Interviewer: What surface does this nanobody cover on its target, a YhcH/YjgK/YiaL family protein from Paenibacillus?

The target is: MMLGWLADASGRTEYAGIEEALAALKSLAADDWPEGKTVIDGDRLYATVMKATGKLADGLPAEAHERYIDVHLLLEGEETIGWSPRREPIPLVKPYDEETDYLLAAPASDEVMLQLSPGMFAAFYPWDLHRPGLGEGGALRKAVVKLRIDN

The starting binder is: QVQLQESGGGSVQAGGSLTLSCAASGYTFSELVIGWFRQAPGKENEGVAAILVRYNYTTYADSVKGRFTISRDNAKDTVYLRMNSLKPEDTAIYYCASGKRRPGFINLFEYWGQGTQVTVSS

Computed backbone of the complex, before any changes:
């Protein structure tokens, strides 16, 4: 899991694995954040910009992916993303599904809350469980980049 | 895109019951997360219950556990909120909300109904 500011991310070696995702976010910024899905490179690299409302109802699941890195960028409002390491035993709600590239797990009791401000990003790898959309129930706007892990 | 229409609101005496309905269209019903939210006068919006439609996985706010039940009808593309043992503090505008069940977006509610008033009198 990585945290940072999009404005400060250029040339930093700790972000080498997500440089394409960060570049995609900067390209979307130049286009004034077009709502909906933007395909950058087929299924390998795409982004989605959306408006949503965070929620306070506990017990909605965390997610993890196996084929993609998620990069979440907050644009407006507030968002809290719950983070926990993917460790056995996983309290599965839904087993991993190759067609959708995700599993669902019940929230970990030791989940760390990542409070994002506008301009902050959080990157989640296959070993990260993340639970987005938490907060005080307010309106938010965000971008999510999906970057396929090469093999 | 996703369109949501609530129905079933109204007035009831304390201890009574109501059932709210949320009909969804414009997307594959099984791929939705659907939730109920409420806003009482002068209060923040509060999540009440949610369902991952495909898995029939449900969650509830502590304030409504044991009194409220969220359910689905896949034949009608409709989610219900059965509210029992209603209290005056349950008085609010109730909103159906939904998000597409997508990687990275599962717990985000993008689409909202217009709301339906529930009033519980003493």
């Amino acid at each position: 899991m990585m945290l940072g500011w999009l404005a400060d991310a250029s040339g930093r070696t700790e972000y080498a694995g997500i440089e394409e995702a960060l570049a995609a976010l900067k390209s979307l910024a130049a286009d004034d954040w077009p709502e909906g899905k933007t395909v950058i490179d087929g299924d390998r690299l795409y982004a989605t910009v959306m408006k949503a409302t965070g929620k306070l109802a506990d017990g909605l699941p965390a997610e993890a992916h196996e084929r993609y890195i998620d990069v979440h960028l907050l644009l407006e409002g507030e968002e809290t993303i719950g983070w926990s390491p993917r460790r056995e035993p996983i309290p599965l709600v839904k087993p991993y599904d190759e067609e959708t590239d995700y599993l669902l797990a019940a929230p970990a009791s030791d989940e760390v809350m990542l409070q994002l401000s506008p301009g902050m990003f959080a990157a989640f790898y296959p070993w990260d469980l993340h639970r987005p959309g938490l907060g005080e129930g307010g309106a938010l706007r965000k971008a999510v980049v999906k970057l396929r892990i090469d093999n | 895109q996703v369109q949501l229409q609530e129905s079933g609101g109204g007035s009831v005496q304390a201890g009574g019951s109501l059932t709210l309905s949320c009909a969804a269209s414009g997307y594959t019903f099984s791929e939705l997360v659907i939730g109920w939210f409420r806003q009482a006068p002068g209060k923040e919006n509060e999540g009440v219950a949610a369902i991952l439609v495909r898995y029939n996985y449900t969650t509830y706010a502590d304030s409504v556990k044991g009194r409220f039940t969220i359910s689905r009808d896949n034949a009608k593309d409709t989610v219900y909120l059965r509210m029992n043992s209603l209290k005056p503090e349950d008085t609010a505008i109730y909103y159906c909300a939904s998000g597409k069940r997508r990687p990275g977006f599962i717990n985000l509610f993008e689409y909202w109904g217009q709301g339906t008033q529930v009033t519980v009198s003493s």

Designer: It covers several strands and their neighbouring loops. The binder's CDR3 lies across a largely nonpolar patch around target M50, A52 and V144, and hydrogen-bonds to target T53 and E63. CDR2 meets the target loop at G59, L60 and P61, and reaches V93 and K94. Numbering is sequential along each chain, not an antibody scheme. All structures and binding effects here are computed, not measured.

Interviewer: What does T59Y+I106W do to the binder?

Designer: Predicted binding is reduced. In CDR2, T59 hydrogen-bonds to the backbone of target D58, while I106 in CDR3 rests against target Y102 and L104. Aromatic rings may crowd these sites, but the mutant has no reliable modelled arrangement, and neither substitution can be blamed alone.

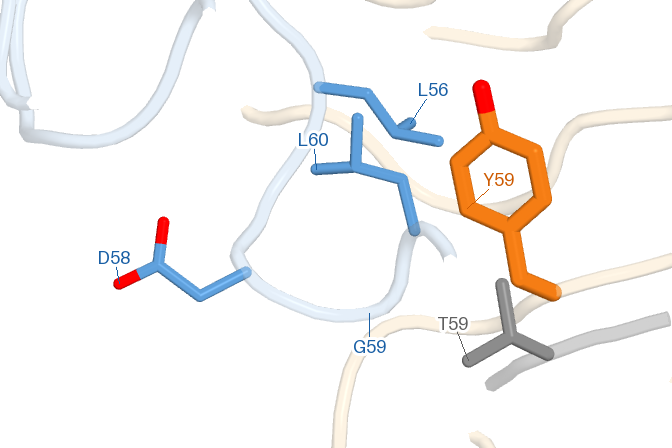
Binder T59Y beside target L56, D58, G59 and L60, with the old side chain gray, the new one orange and target residues blue. In every panel, a dashed line is a polar contact in that particular model; only those that persist from model to model count as bonds in the text.

Interviewer: How about Y57W+G104A?

Designer: It is predicted to bind far worse than the starting design. Binder Y57 hydrogen-bonds to the target's G59 backbone and lies against P61 and V93, while the backbone of binder G104 bonds to target E63. The mutant cannot be placed with confidence. Losing the tyrosine hydroxyl or glycine's flexibility could each matter.

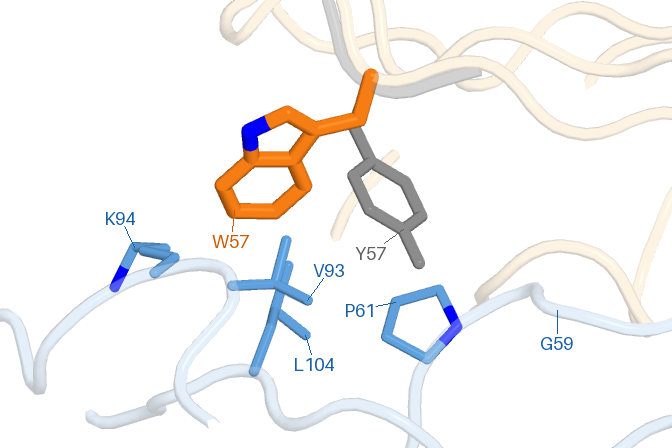
Y57W laid onto the earlier design's pose, near target G59, P61 and V93.

Interviewer: And I106T alone?

Designer: Predicted binding is essentially unchanged, so the starting design stays. The smaller, more polar threonine only grazes target E63, Y102 and L104. This suggests that isoleucine's closer contact with the latter two contributes little.

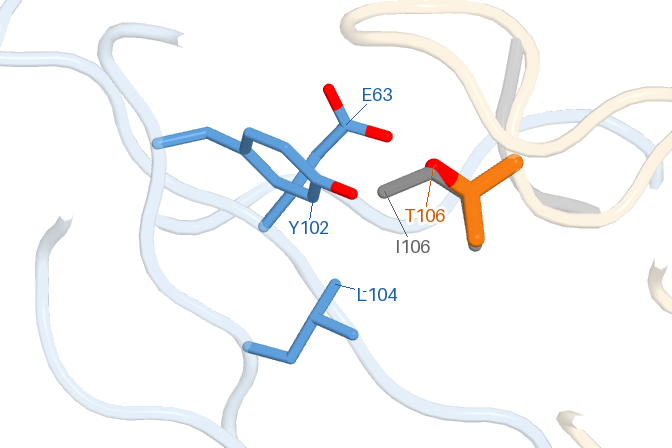
I106T with target E63, Y102 and L104.

Interviewer: What happens with R102F+G104R, both in CDR3?

Designer: Predicted affinity falls sharply. Binder R102 only brushes target T48, M50 and E63, whereas G104 brings its backbone within bonding distance of E63. A long arginine may not fit there, though the mutant's placement is uncertain and R102F may contribute.

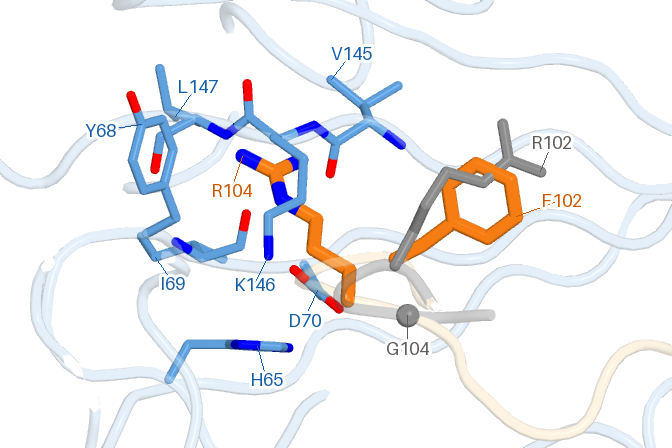
R102F+G104R laid onto the earlier design's pose, near target H65, Y68, D70 and K146.

Interviewer: What about G104L by itself?

Designer: It is expected to be a weaker binder, and here the loss belongs to position 104 alone. No dependable structure emerges. I infer that having no side chain lets glycine approach target E63, or bend the loop, as leucine cannot.

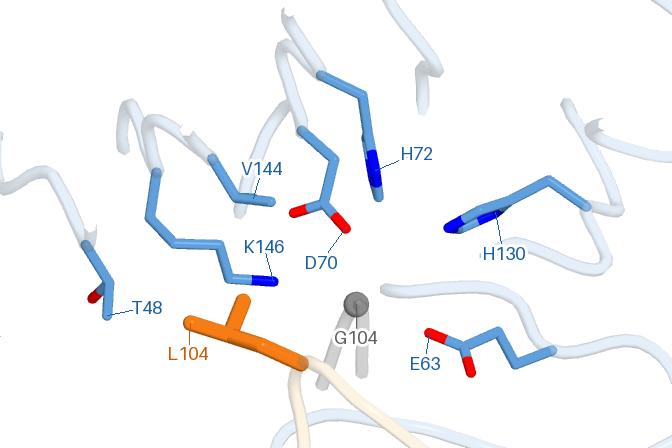
G104L among target T48, E63, D70, H72 and K146.

Interviewer: And P103L+G104F?

Designer: The calculation disfavors it. Binder P103 normally sits against target Y102 and probably stiffens the loop. The new contacts are unresolved, but the result fits a preference for glycine at 104 without telling us about proline separately.

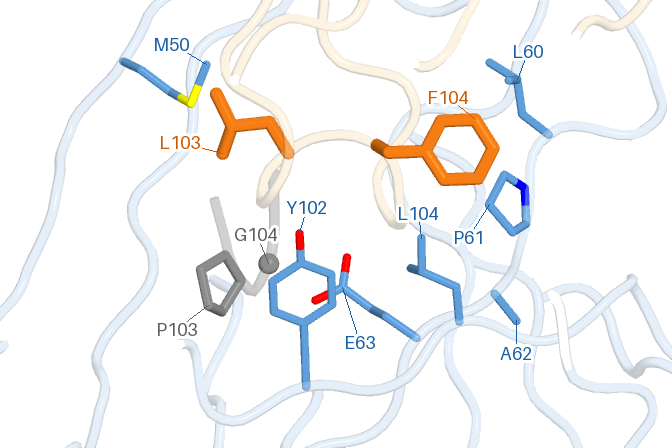
P103L+G104F laid onto the earlier design's pose, near target M50, E63, Y102 and L104.

Interviewer: How does Y55L in CDR2 fare?

Designer: Predicted binding is improved, making this the best design so far. Tyrosine touches target K94 and L104, while leucine keeps only K94, whose long aliphatic stem can suit a nonpolar partner. Elsewhere, binder I106 gains contact with target L60, and binder L108 with target L140. The smaller residue may let CDR3 settle more closely.

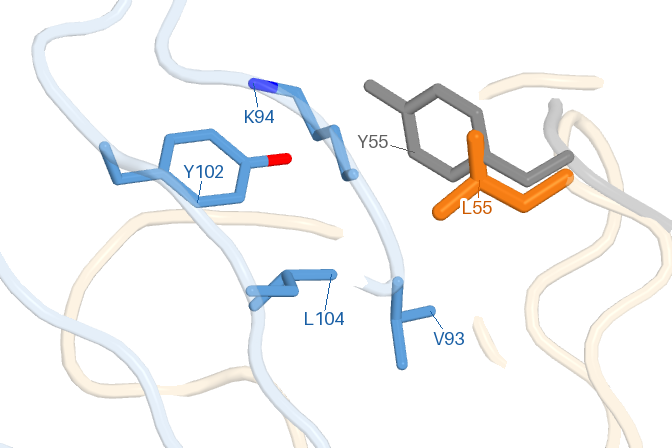
Y55L with target V93, K94, Y102 and L104.

Interviewer: With Y55L carried forward, what does T59R+F109I do?

Designer: It is predicted to bind much worse. Binder T59 lies against target G59 and L60, and F109 in CDR3 pairs its backbone with that of target T53. Arginine may be too long for that loop surface, but without a trustworthy structure or separate mutants, the cause stays open.

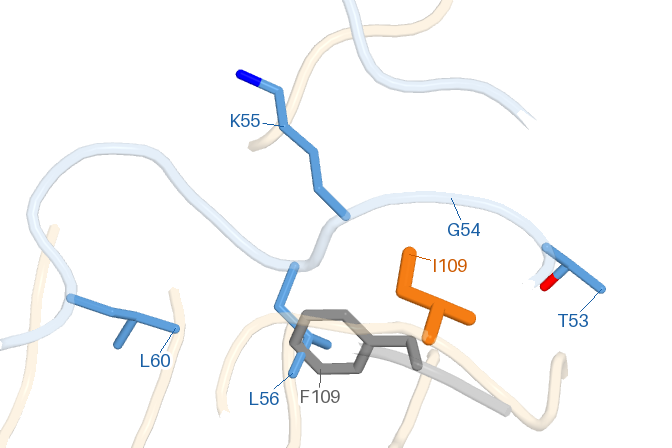
F109I beside target T53, G54, K55 and L56.

Interviewer: And L52F, in CDR2?

Designer: Predicted affinity falls. Leucine touches target L60 and P61; phenylalanine keeps P61 but trades L60 for L104. Binder V33 and I106 also lose target L60, and binder L108 loses target M50. Hydrogen bonds to the target's D58 and G59 backbones return, but apparently do not make up for the lost nonpolar contact.

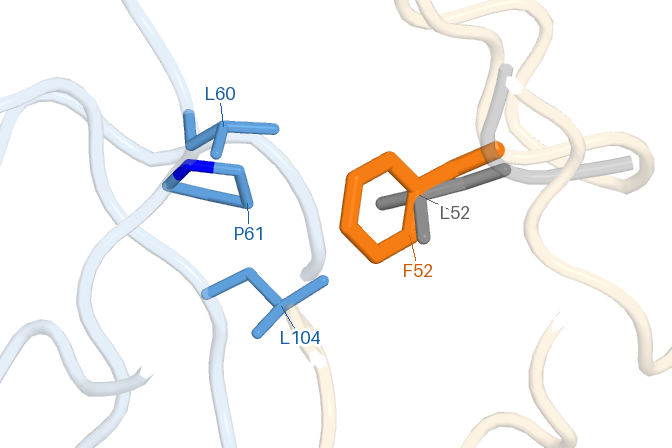
L52F with target L60, P61 and L104.

Interviewer: What comes of P103Y+L108M?

Designer: This mutant is expected to bind more weakly. Binder residue 103 moves from target Y102 to T48. Methionine at 108 keeps target A52, G133, L140 and K142 but gives up M50. Binder V33 and L52 also lose target L60, so the pair may loosen the fit beyond CDR3.

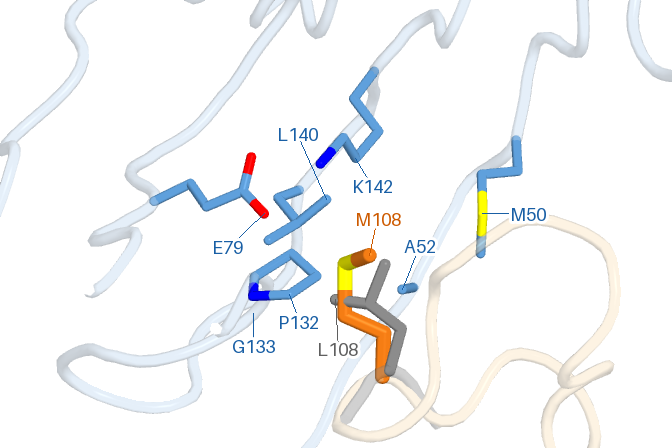
L108M among target M50, A52, G133, L140 and K142.

Interviewer: What about I106L+L108F+F109I?

Designer: Predicted affinity rises, and this becomes the best design so far. F108 keeps leucine's partners and adds target K55 and P132, suggesting that the ring fills this site more fully. I109 retains the backbone pairing with target T53, extends it to G54, and lies along G54, K55 and L56. L106 keeps only target L104, losing L60 and Y102. The gains seem to centre on 108 and 109, but no substitution is isolated.

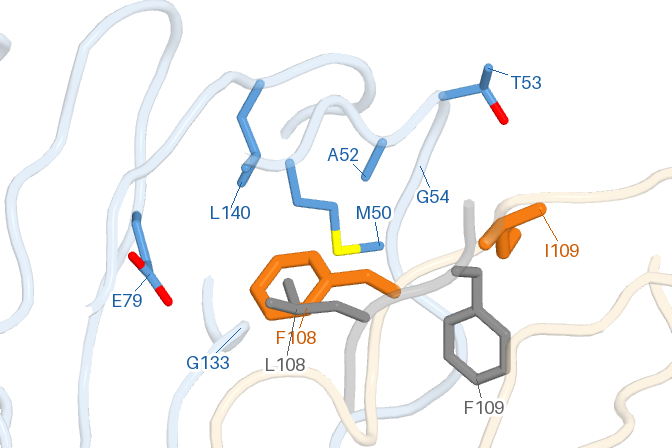
L108F+F109I with target M50, A52, T53, G54, G133 and L140.

Interviewer: Building on that design, how does Y57H+F105V do?

Designer: The calculation strongly disfavors it. Binder Y57 covers target L60, P61 and V93 while bonding to the G59 backbone, and F105 spans target T48, M50, K142 and V144. Both replacements are smaller and may leave these surfaces uncovered, although their own contacts cannot be assigned reliably.

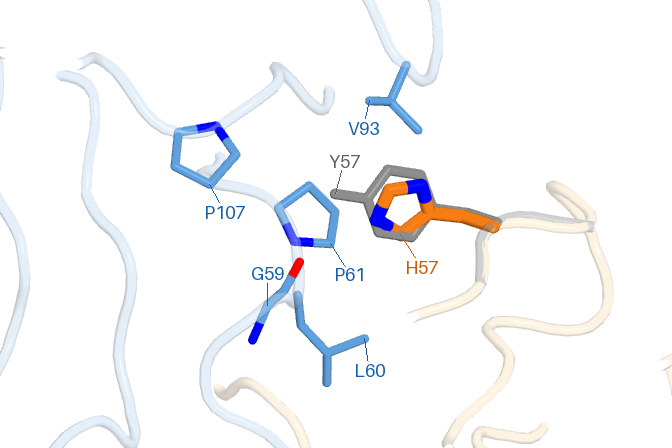
Y57H laid onto the earlier design's pose, near target G59, L60, P61 and V93.

Interviewer: And V33M+Y57P+G99D, one in each CDR?

Designer: Predicted binding is greatly reduced, with no convincing arrangement of the complex. Beforehand, binder V33 contacts target L56 and binder G99 just reaches it. Proline removes the ring and hydroxyl at 57, methionine adds length, and aspartate brings charge near a leucine. Any of these could hurt.

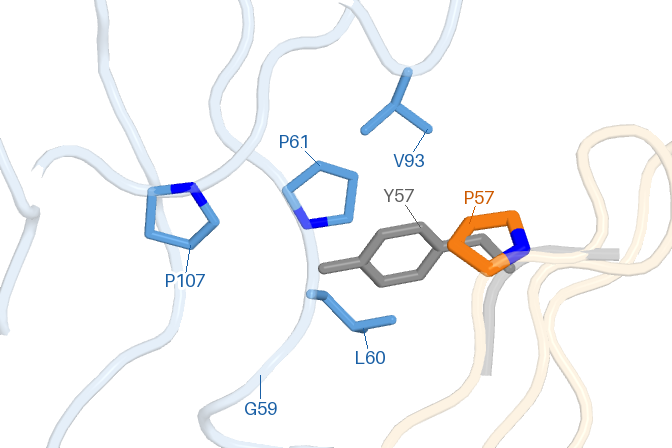
Y57P laid onto the earlier design's pose, near target G59, L60, P61 and V93.

Interviewer: What does F105L+I109V give?

Designer: A much weaker binder is expected. Leucine lacks the flat ring that covers target M50 and V144, and valine shortens the side chain running along target G54 to L56. Being hydrophobic may not be enough without the size and shape, though the mutant's geometry is uncertain and the two effects cannot be separated.

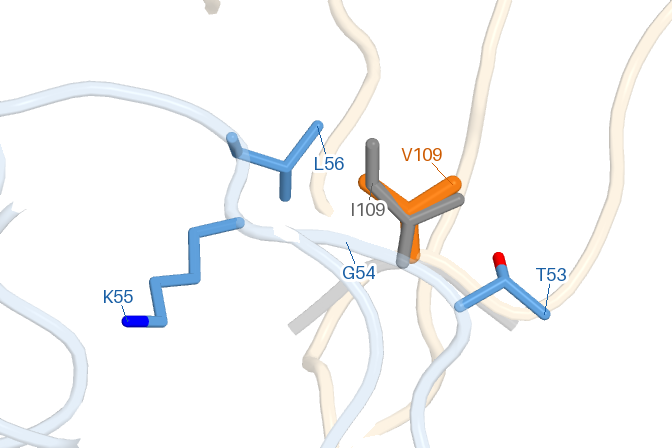
I109V laid onto the earlier design's pose, beside target T53, G54, K55 and L56.

Interviewer: How about Y57W on its own?

Designer: Predicted affinity drops steeply. Tryptophan keeps none of tyrosine's contacts and finds no lasting partner. The binder shifts, and its N107 loses hydrogen bonds to the backbones of target L56, A57 and G133. Tyrosine's ring and hydroxyl therefore seem to help position the whole binder, consistent with the histidine and proline mutants.

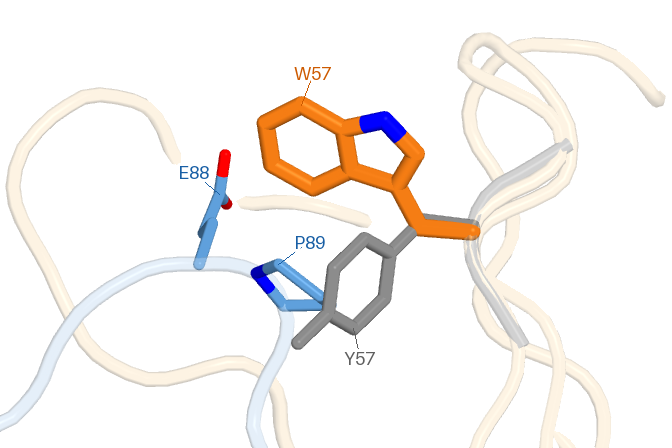
Y57W with the old binder laid onto the new pose, near target E88 and P89.

Interviewer: And V33Y, in CDR1?

Designer: It is predicted to bind far worse. Valine sits against target L56, whereas tyrosine hardly reaches it despite being larger. A compact side chain probably fits better, but that contact alone does not explain so large a loss.

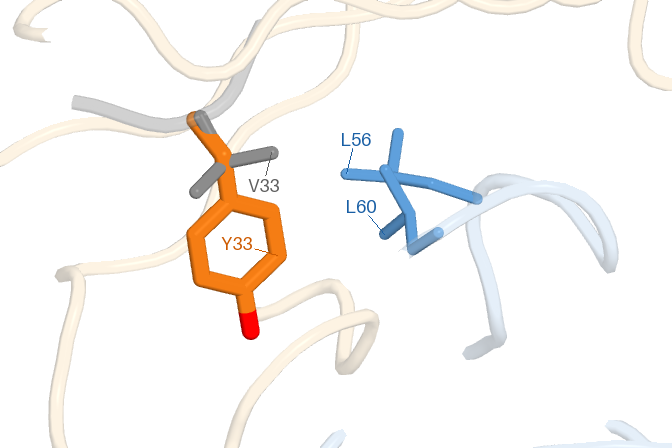
V33Y with target L56 and L60.

Interviewer: What happens with I34F+R101L?

Designer: Predicted binding is greatly improved, and both substitutions are kept. In CDR1, I34 has no stable target contact, and phenylalanine only skims target L56. In CDR3, R101 gives up its hydrogen bond to target Y102 for a faint leucine contact. These contacts do not explain the gain. Better internal support of the loops is possible, but neither substitution can be credited alone.

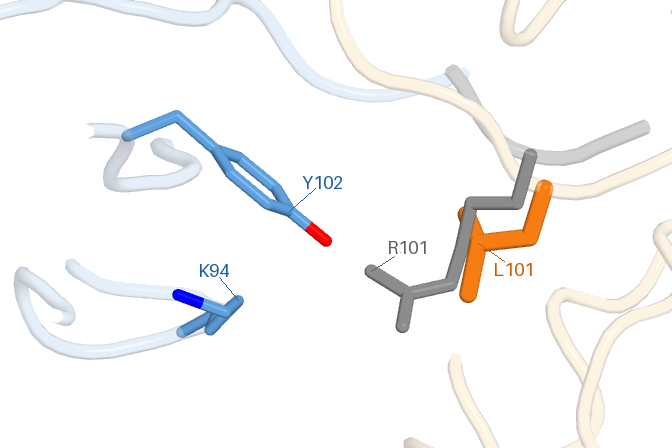
R101L with target K94 and Y102.

Interviewer: Which design is best overall?

Designer: The one carrying I34F+Y55L+R101L+I106L+L108F+F109I. It is predicted to bind far better than the start, with a confidently modelled interface.

Its sequence is: QVQLQESGGGSVQAGGSLTLSCAASGYTFSELVFGWFRQAPGKENEGVAAILVRLNYTTYADSVKGRFTISRDNAKDTVYLRMNSLKPEDTAIYYCASGKLRPGFLNFIEYWGQGTQVTVSS

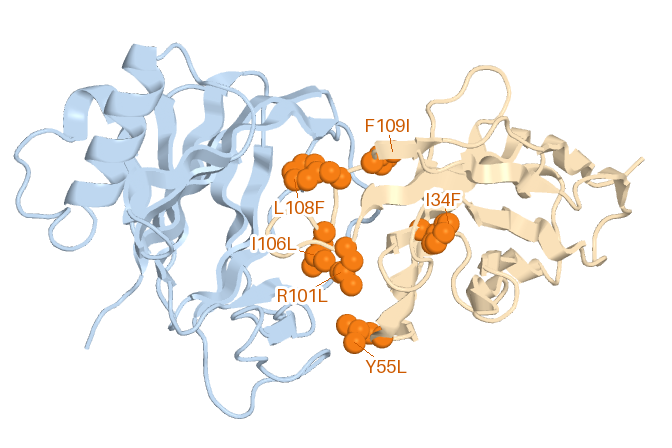
The whole final complex, with the target pale blue, the binder pale orange and side chains that differ from the start as orange spheres.

Interviewer: So what does this target want from a binder?

Designer: The predictions favor well-fitted nonpolar side chains combined with hydrogen bonds to the target's exposed backbone. Around target L56 to P61, that means compact V33 and L52 on the binder, Y57 bonding to target G59, and N107 bonding to target L56 and A57, as well as G133. In CDR3, they favor glycine at 104 beside target E63, phenylalanine at 105 over target M50 and V144, phenylalanine at 108 by target A52 and G133, and isoleucine at 109 along target T53 to L56. The evidence for 105, 108 and 109 comes only from combined substitutions.

Leucine is favored at binder position 55, as is the pairing of F34 with L101, while 106 tolerates threonine or leucine. The calculations argue against replacing G104 or Y57 and against aromatic rings at 33 or 52. Less certainly, they also disfavor enlarging T59 or trimming F105.